Shaping a nanobody against a Butyricimonas virosa DUF2019 protein

The nanobody covers a mostly helical surface of the DUF2019 domain-containing protein from Butyricimonas virosa. One part presents a cluster of aromatic side chains bordered by charges, and the other is a short loop with its flanking helices.

Target sequence: MRKIKNVEDALILFESNVDIIHECSKSGNYRKGNRAYDHVETIVKYLLENNAIESLKTFYESSDLYLRLSAAVYLAPLDSENCYKIIKEIMDADEGWASFDAKYTLKEWSKLSDPKVYDRILAK

Starting nanobody: QVKLQESGGGLVQPGESLTLSCAVSVRIEDLDHLGWYRQAPGKQREMVASINDIGNTLYLDSVKGRFTVSRDNTKNTVKLQMNSLKPEDTAIYYCNAIRREGRRQIFYWGQGTQVTVSS

In silico complex, binder last:
């Protein structure tokens, strides 16, 4: 992944890598999908280090359910009540990989919404 | 580490049914997702059906209503019931398992089993 220039660039890269993860789930190209996951964690680390993690809220209203889900997952440690509602709405939509992942995400909710998640990402 | 063995492929006529089965070498309760992908000659591999450890399912749109994925924790197997088969369903079908490590996914694949629906 290329060097992140600023917060706006981080958001573009976040969306791009989330799209890659989504397509790799459909094709089963898990190595490429995992590289994109690693890129997303690098982007989230950048946003945390620059006190800009809340910029991901721009994706809360995305028509792309998978992008909306991904943003809600990384905001969950800080905005847990809203992210839970967003993920539940995606689950209830019952549409494609996004809804399938949302159902599984809510199973793991206490782990994903734990504030210590950010400590793990920053320690990388 | 996770070994997957498919069975049940074959040659059938349009409209007929087949059941694919997959034996899994680990407890399937310990896997996050199980399912089936397929690849036709010259095409990209595509997800056909997935089932997670809490029983939620996802299907490729073109197989919805015709295919059913199921799991049997006691027999450590995952199955794909394929009804109303069409020539377009002709492909190698792969059993697939997914284990999550944090946010990363590790995919495990079977060897594949051929399904041919005559035209």
């Amino acid at each position: 992944m290329r060097k992140i220039k600023n917060v706006e660039d981080a958001l573009i890269l976040f969306e791009s890598n989330v799209d890659i993860i989504h397509e790799c789930s459909k094709s089963g190209n898990y190595r490429k999908g995992n590289r994109a996951y690693d890129h997303v964690e690098t982007i989230v680390k950048y946003l945390l280090e620059n006190n800009a993690i809340e910029s991901l809220k721009t994706f809360y209203e995305s028509s792309d359910l998978y992008l909306r889900l991904s943003a809600a997952v990384y905001l969950a440690p800080l905005d847990s009540e809203n992210c839970y509602k967003i993920i539940k709405e995606i689950m209830d939509a019952d549409e494609g990989w996004a809804s399938f992942d949302a159902k599984y995400t809510l199973k793991e909710w206490s782990k994903l919404s734990d504030p210590k998640v950010y400590d793990r990402i920053l320690a990388k | 580490q996770v070994k997957l063995q498919e069975s049940g492929g074959g040659l059938v006529q349009p409209g007929e049914s087949l059941t694919l089965s997959c034996a899994v070498s680990v407890r399937i309760e310990d896997l996050d997702h199980l399912g089936w992908y397929r690849q036709a000659p010259g095409k990209q591999r595509e997800m056909v059906a997935s089932i997670n450890d809490i029983g939620n399912t996802l299907y490729l749109d073109s197989v919805k209503g015709r295919f059913t994925v199921s799991r049997d924790n006691t027999k450590n197997t995952v199955k794909l019931q394929m009804n109303s088969l069409k020539p377009e369903d002709t492909a190698i079908y792969y059993c697939n398992a997914i284990r999550r490590e944090g946010r990363r996914q590790i995919f495990y694949w079977g060897q594949g089993t051929q399904v041919t629906v005559s035209s």

All structures and outcomes here are model predictions, untested by experiment. Residues are numbered sequentially along each chain, with no antibody numbering scheme. Each mutant is made from, and compared with, the best design so far, called the working design.

Problem: What does N52Y/D53S/R100Q do to the starting nanobody?

Solution: Predicted affinity is far lower. In CDR2, Y52 adds a hydrogen bond to target D101, but S53 gives up the salt bridge to target K107. In CDR3, Q100 loses the bridge to D101. The missing charge pairs may outweigh the new bond.

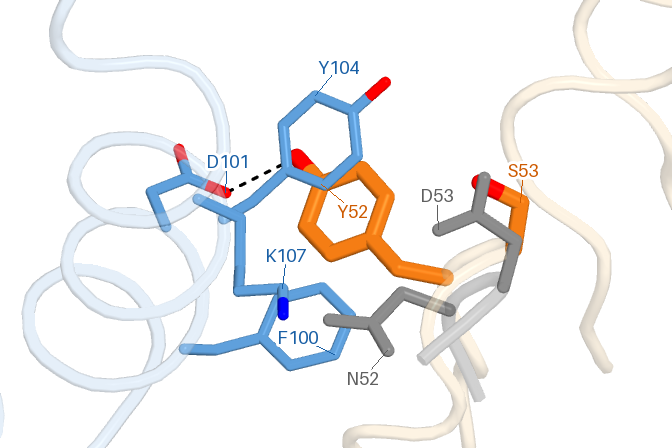
N52Y and D53S near target F100, D101, Y104 and K107, with old side chains gray, new ones orange and target residues blue. The close-ups each come from a single predicted structure, whose polar contacts are dashed; the text follows the consensus of the predictions, so the two can differ.

Problem: How does I51L/Q105E fare?

Solution: It ranks about the same and is not kept. Either side chain at CDR2 position 51 only grazes target F100. CDR3 position 105 holds target N34 through a backbone hydrogen bond, which may explain its tolerance of glutamate.

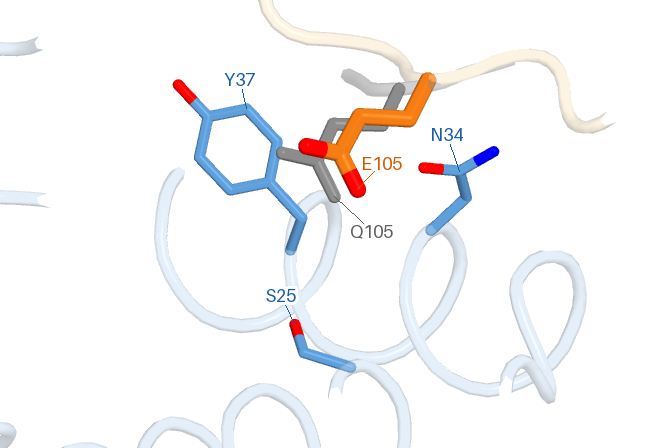
Q105E beside target S25, N34 and Y37.

Problem: What follows from L58F/R103K/F107L?

Solution: The mutant is predicted to bind worse. In CDR3, K103 trades arginine's contacts with target Y37 and V73 for a salt bridge to target E41. Binder positions 58 and 107 keep their partners, so either that trade or a subtler change of fit could be responsible.

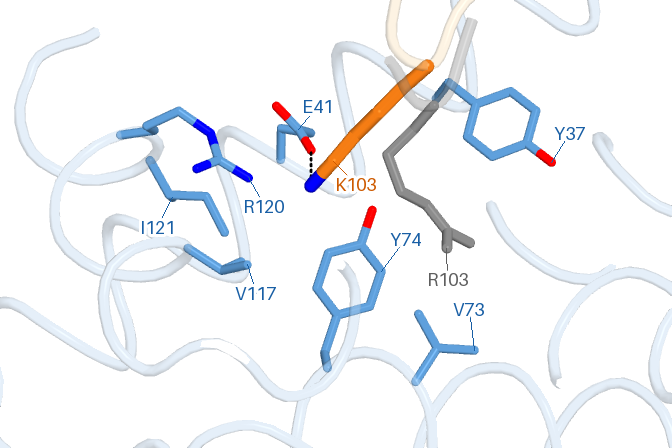
R103K among target Y37, E41 and V73.

Problem: How does D32S/R103G/R104Y compare?

Solution: It ranks higher and becomes the working design. The new CDR3 tyrosine lies against target N34, Y37 and D38, replacing a salt bridge to D38 with a hydrogen bond. Its ring may take over the surface of target Y37 that G103 largely vacates. In CDR1, S32 loses the hydrogen bond to target Y104, while binder D53 gains one. No single edit can be credited.

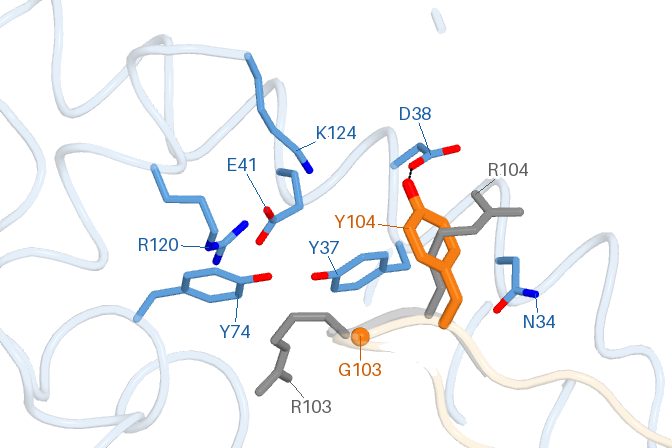
R104Y and R103G near target N34, Y37 and D38.

Problem: What happens with N52D/D53W/N56L, all in CDR2?

Solution: The modelled interface deteriorates sharply. W53 spreads over target K103, Y104 and K107 but cannot replace aspartate's salt bridge. D52 loses touch with target Y104, and L56 with target F100. The added bulk seems a poor exchange for these interactions.

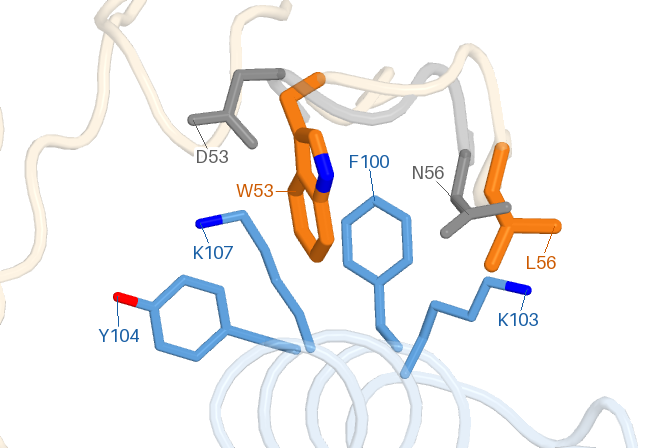
D53W and N56L beside target F100, K103, Y104 and K107.

Problem: What is the effect of L58P/R100W?

Solution: This mutant is far less likely to bind, by the model. It cannot be placed reliably, so its contacts are unknown. In the working design, L58 rests on target G96, W97 and F100, and R100 on target Y104. Proline might distort the CDR2 strand, and tryptophan removes a CDR3 charge.

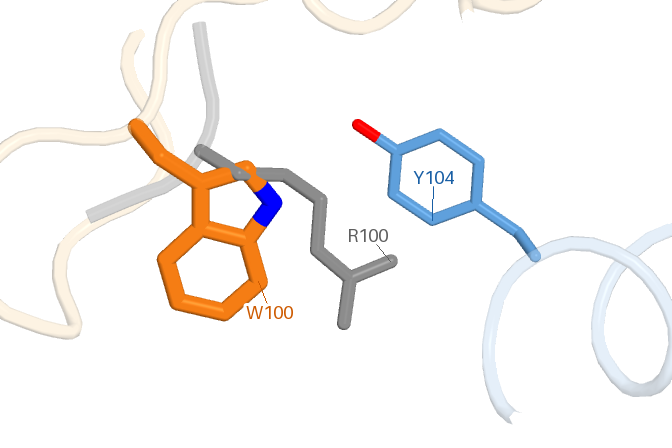
R100W near target Y104, with the mutant laid onto the earlier design's pose.

Problem: Where does S50Y/G103F rank?

Solution: It ranks far lower. Both rings find partners: Y50 in CDR2 reaches target W97 as well as F100, and F103 meets target Y37 and V73. However, binder N52 and D53 both lose contact with target Y104, suggesting that the larger side chains shift how CDR2 sits.

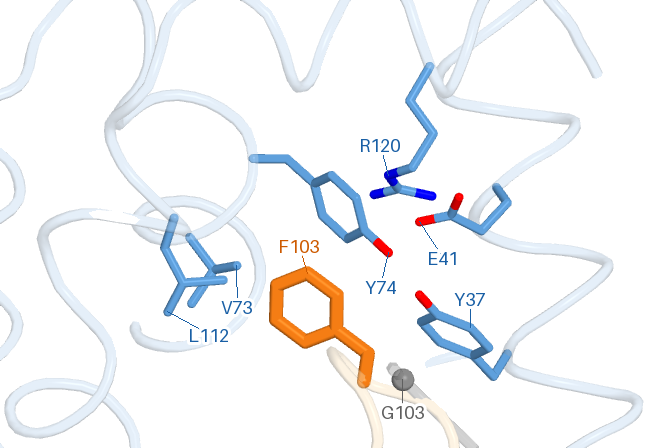
G103F among target Y37, E41 and V73.

Problem: What does S50N/L58I/F107L change?

Solution: Predicted affinity is much lower. N50 adds contact with target W97, and I58 keeps leucine's partners. At the target's loop, binder L107 leaves G28 and framework Q44 leaves neighbouring S27, while binder D53 loses its hydrogen bond to target Y104. These modest shifts do not clearly explain so large a drop.

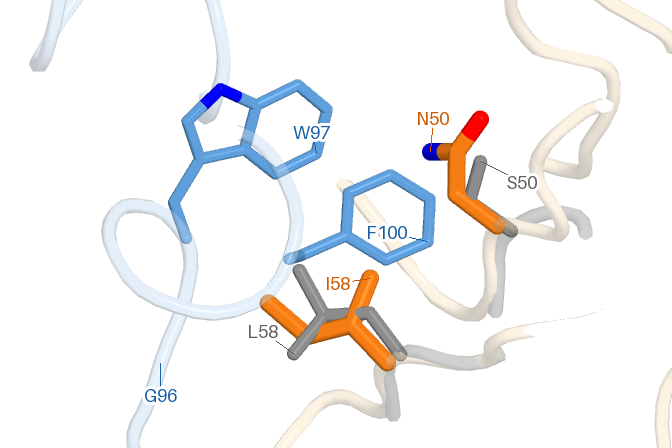
L58I and S50N against target G96, W97 and F100.

Problem: How does the working design respond to H33Q/N56S/F107V?

Solution: The modelled interface improves, and all three edits are carried forward. Q33 in CDR1 and S56 in CDR2 stay on target F100 but release target Y104 and K103, respectively. V107 keeps target Y30 and leaves G28. The binder's framework Y37 now touches and hydrogen-bonds to Y30, perhaps because the smaller valine makes room, though its effect is not isolated.

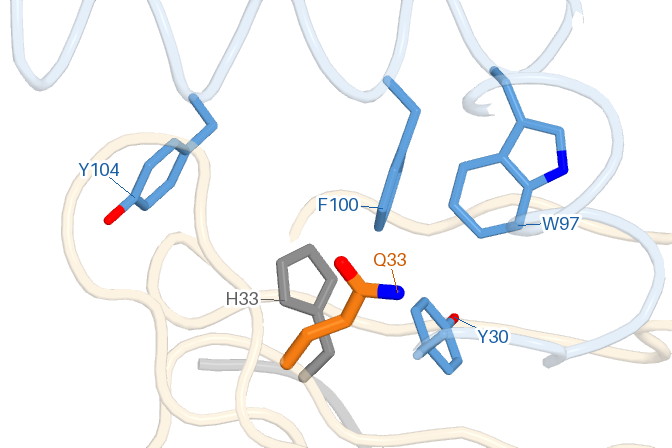
H33Q near target Y30, W97, F100 and Y104.

Problem: What comes of Q33M/G103M/Y104N?

Solution: It is predicted to bind worse. M33 reaches target W97, and M103 leans on target Y37 and E41, but glycine's backbone hydrogen bond to that tyrosine is gone. N104 only brushes the helix where the binder's ring covered target N34 and Y37. The CDR3 losses plausibly outweigh the gains.

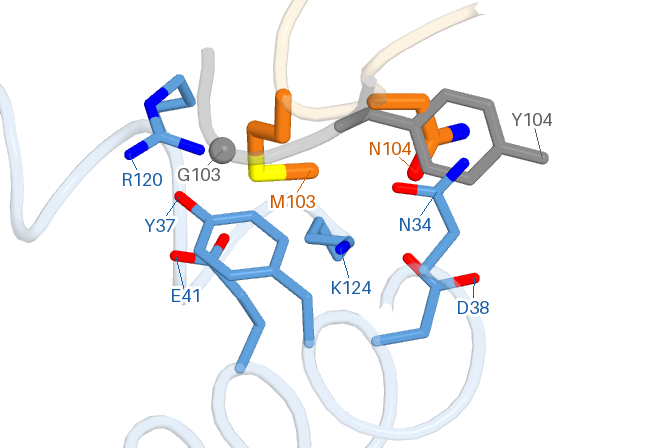
G103M and Y104N near target N34, Y37, D38 and E41, with the old binder laid onto the new pose.

Problem: How does T57L/L58M/Y104F turn out?

Solution: It ranks lower. Binder position 57 remains peripheral, and M58 keeps the same neighbours. F104 retains target N34 but loses target Y37, hinting that the missing hydroxyl helps seat the ring, although methionine may also fit less well.

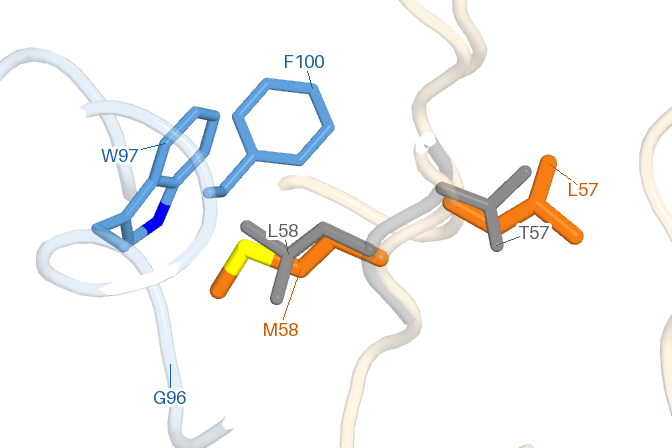
L58M and T57L beside target G96, W97 and F100.

Problem: What does N52L/R100Y do?

Solution: Predicted affinity is essentially unchanged, so the working design stays. L52 touches target Y104 in addition to F100, while binder S56 slips off F100. Tyrosine at binder position 100 rests against target Y104, as arginine does.

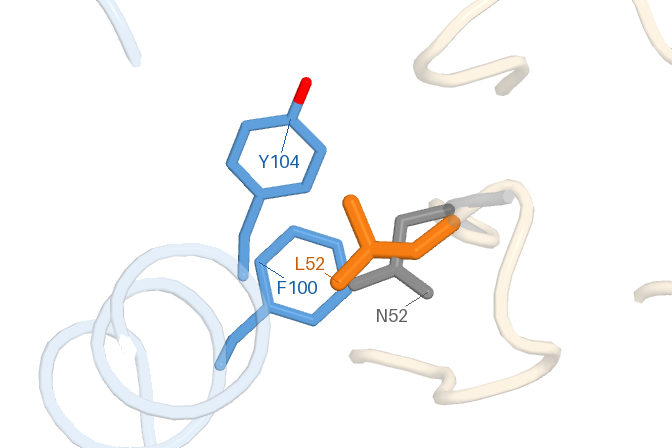
N52L beside target F100 and Y104.

Problem: What is the outcome of D53S/L58R/Q105G?

Solution: By the model, binding is much less likely, and no dependable pose emerges. The edits remove the acidic partner of target K107, put a charge where leucine meets target W97 and F100, and delete a side chain lying on target Y30. Any of these could contribute.

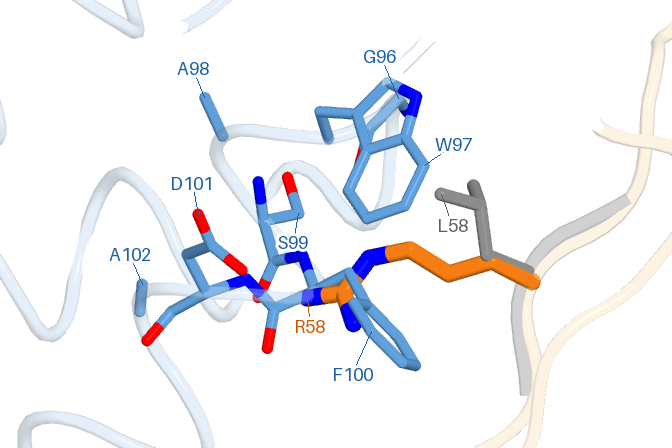
L58R near target G96, W97 and F100, with the mutant laid onto the earlier design's pose.

Problem: How does D53A/N96D/Y104N compare with the working design?

Solution: It is predicted to bind far worse. A53 cannot pair with target K107, and N104 largely gives up target N34 and Y37. Binder R100 also leaves target Y104, while CDR3 position 96 still only skims target Y30. Losses on both sides of the site probably add up.

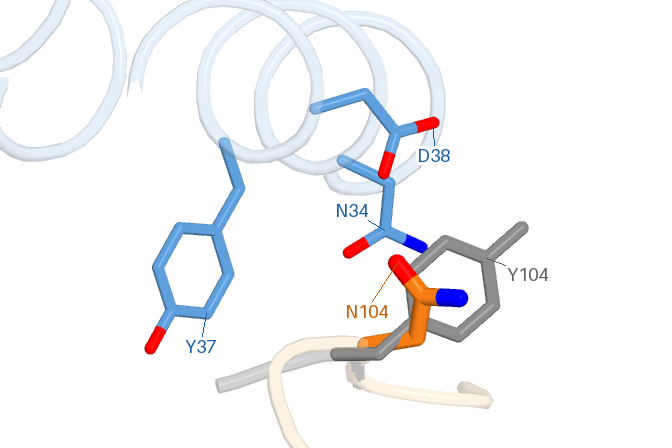
Y104N beside target N34, Y37 and D38.

Problem: What difference does Q33G/I54L/L58I make?

Solution: The modelled interface deteriorates. With no side chain, G33 loses its hold on target F100, and binder S50 comes away from the same ring. L54 still meets target K103 and K107, and I58 still meets target G96, W97 and F100. Uncovering F100 is a plausible cause, though the altered branching at binder positions 54 and 58 may also matter.

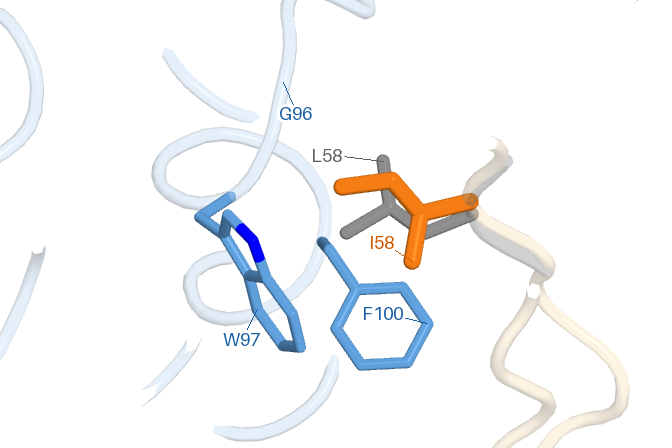
L58I against target G96, W97 and F100.

Problem: What happens with N52L/Q105K?

Solution: Predicted affinity is higher, and both edits are kept. L52 spans target F100 and Y104, a suitable setting for a nonpolar side chain. K105 preserves the contact with target Y30 and the backbone hydrogen bond to N34. Binder S32 now meets target Y104 and D53 settles against target K107, though S56 leaves target F100. N52L brings no net gain alongside R100Y, and neither edit can be credited alone.

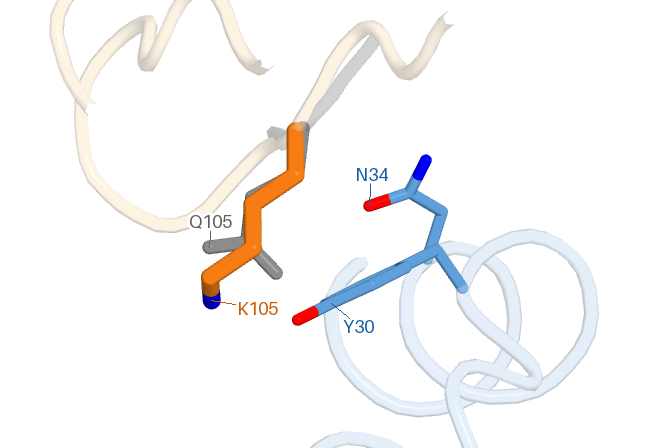
Q105K beside target Y30 and N34.

That mutant is the best design overall and ranks far higher than the starting nanobody, with a confidently predicted interface. It carries D32S/H33Q/N52L/N56S/R103G/R104Y/Q105K/F107V.

Final nanobody: QVKLQESGGGLVQPGESLTLSCAVSVRIEDLSQLGWYRQAPGKQREMVASILDIGSTLYLDSVKGRFTVSRDNTKNTVKLQMNSLKPEDTAIYYCNAIRREGGYKIVYWGQGTQVTVSS

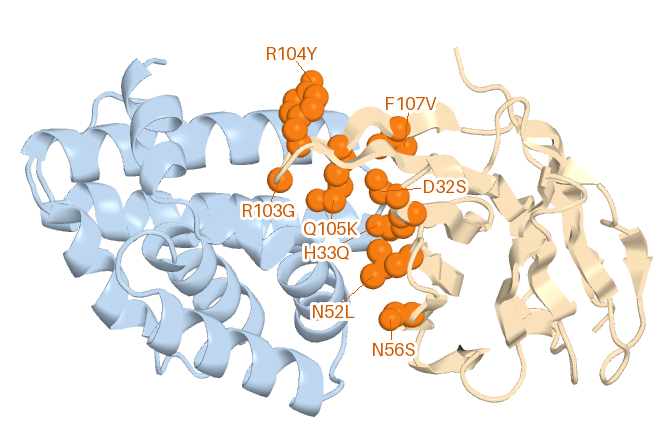
The final complex, with the target pale blue, the binder pale orange and the side chains that differ from the start as orange spheres.

The predictions favor covering the target's W97, F100 and Y104 with side chains of modest size: leucines at binder positions 52 and 58, supported by Q33 and the small S32 and S50. At the charged border, they favor an aspartate at binder position 53 to pair with target K107, and every mutant lacking it ranks far lower. Binder R100 also pairs with target D101, but that bridge comes and goes and appears less essential.

Across the site, the predictions favor a tyrosine at binder position 104 against target N34 and Y37, with glycine just before it, and K105 and the compact V107 on target Y30. The binder's framework Y37, Q44, R45, M47 and W109 hold the target from S25 to Y30, partly through hydrogen bonds to its backbone, although no mutant tests them.

The changes to avoid are replacing binder D53 or L58, enlarging S50, and exchanging the CDR3 tyrosine for asparagine or phenylalanine. Proline and arginine at position 58 look especially risky, as both occur in mutants with no reliable pose. Because every mutant combines edits, these preferences are inferences from the overall pattern of predictions.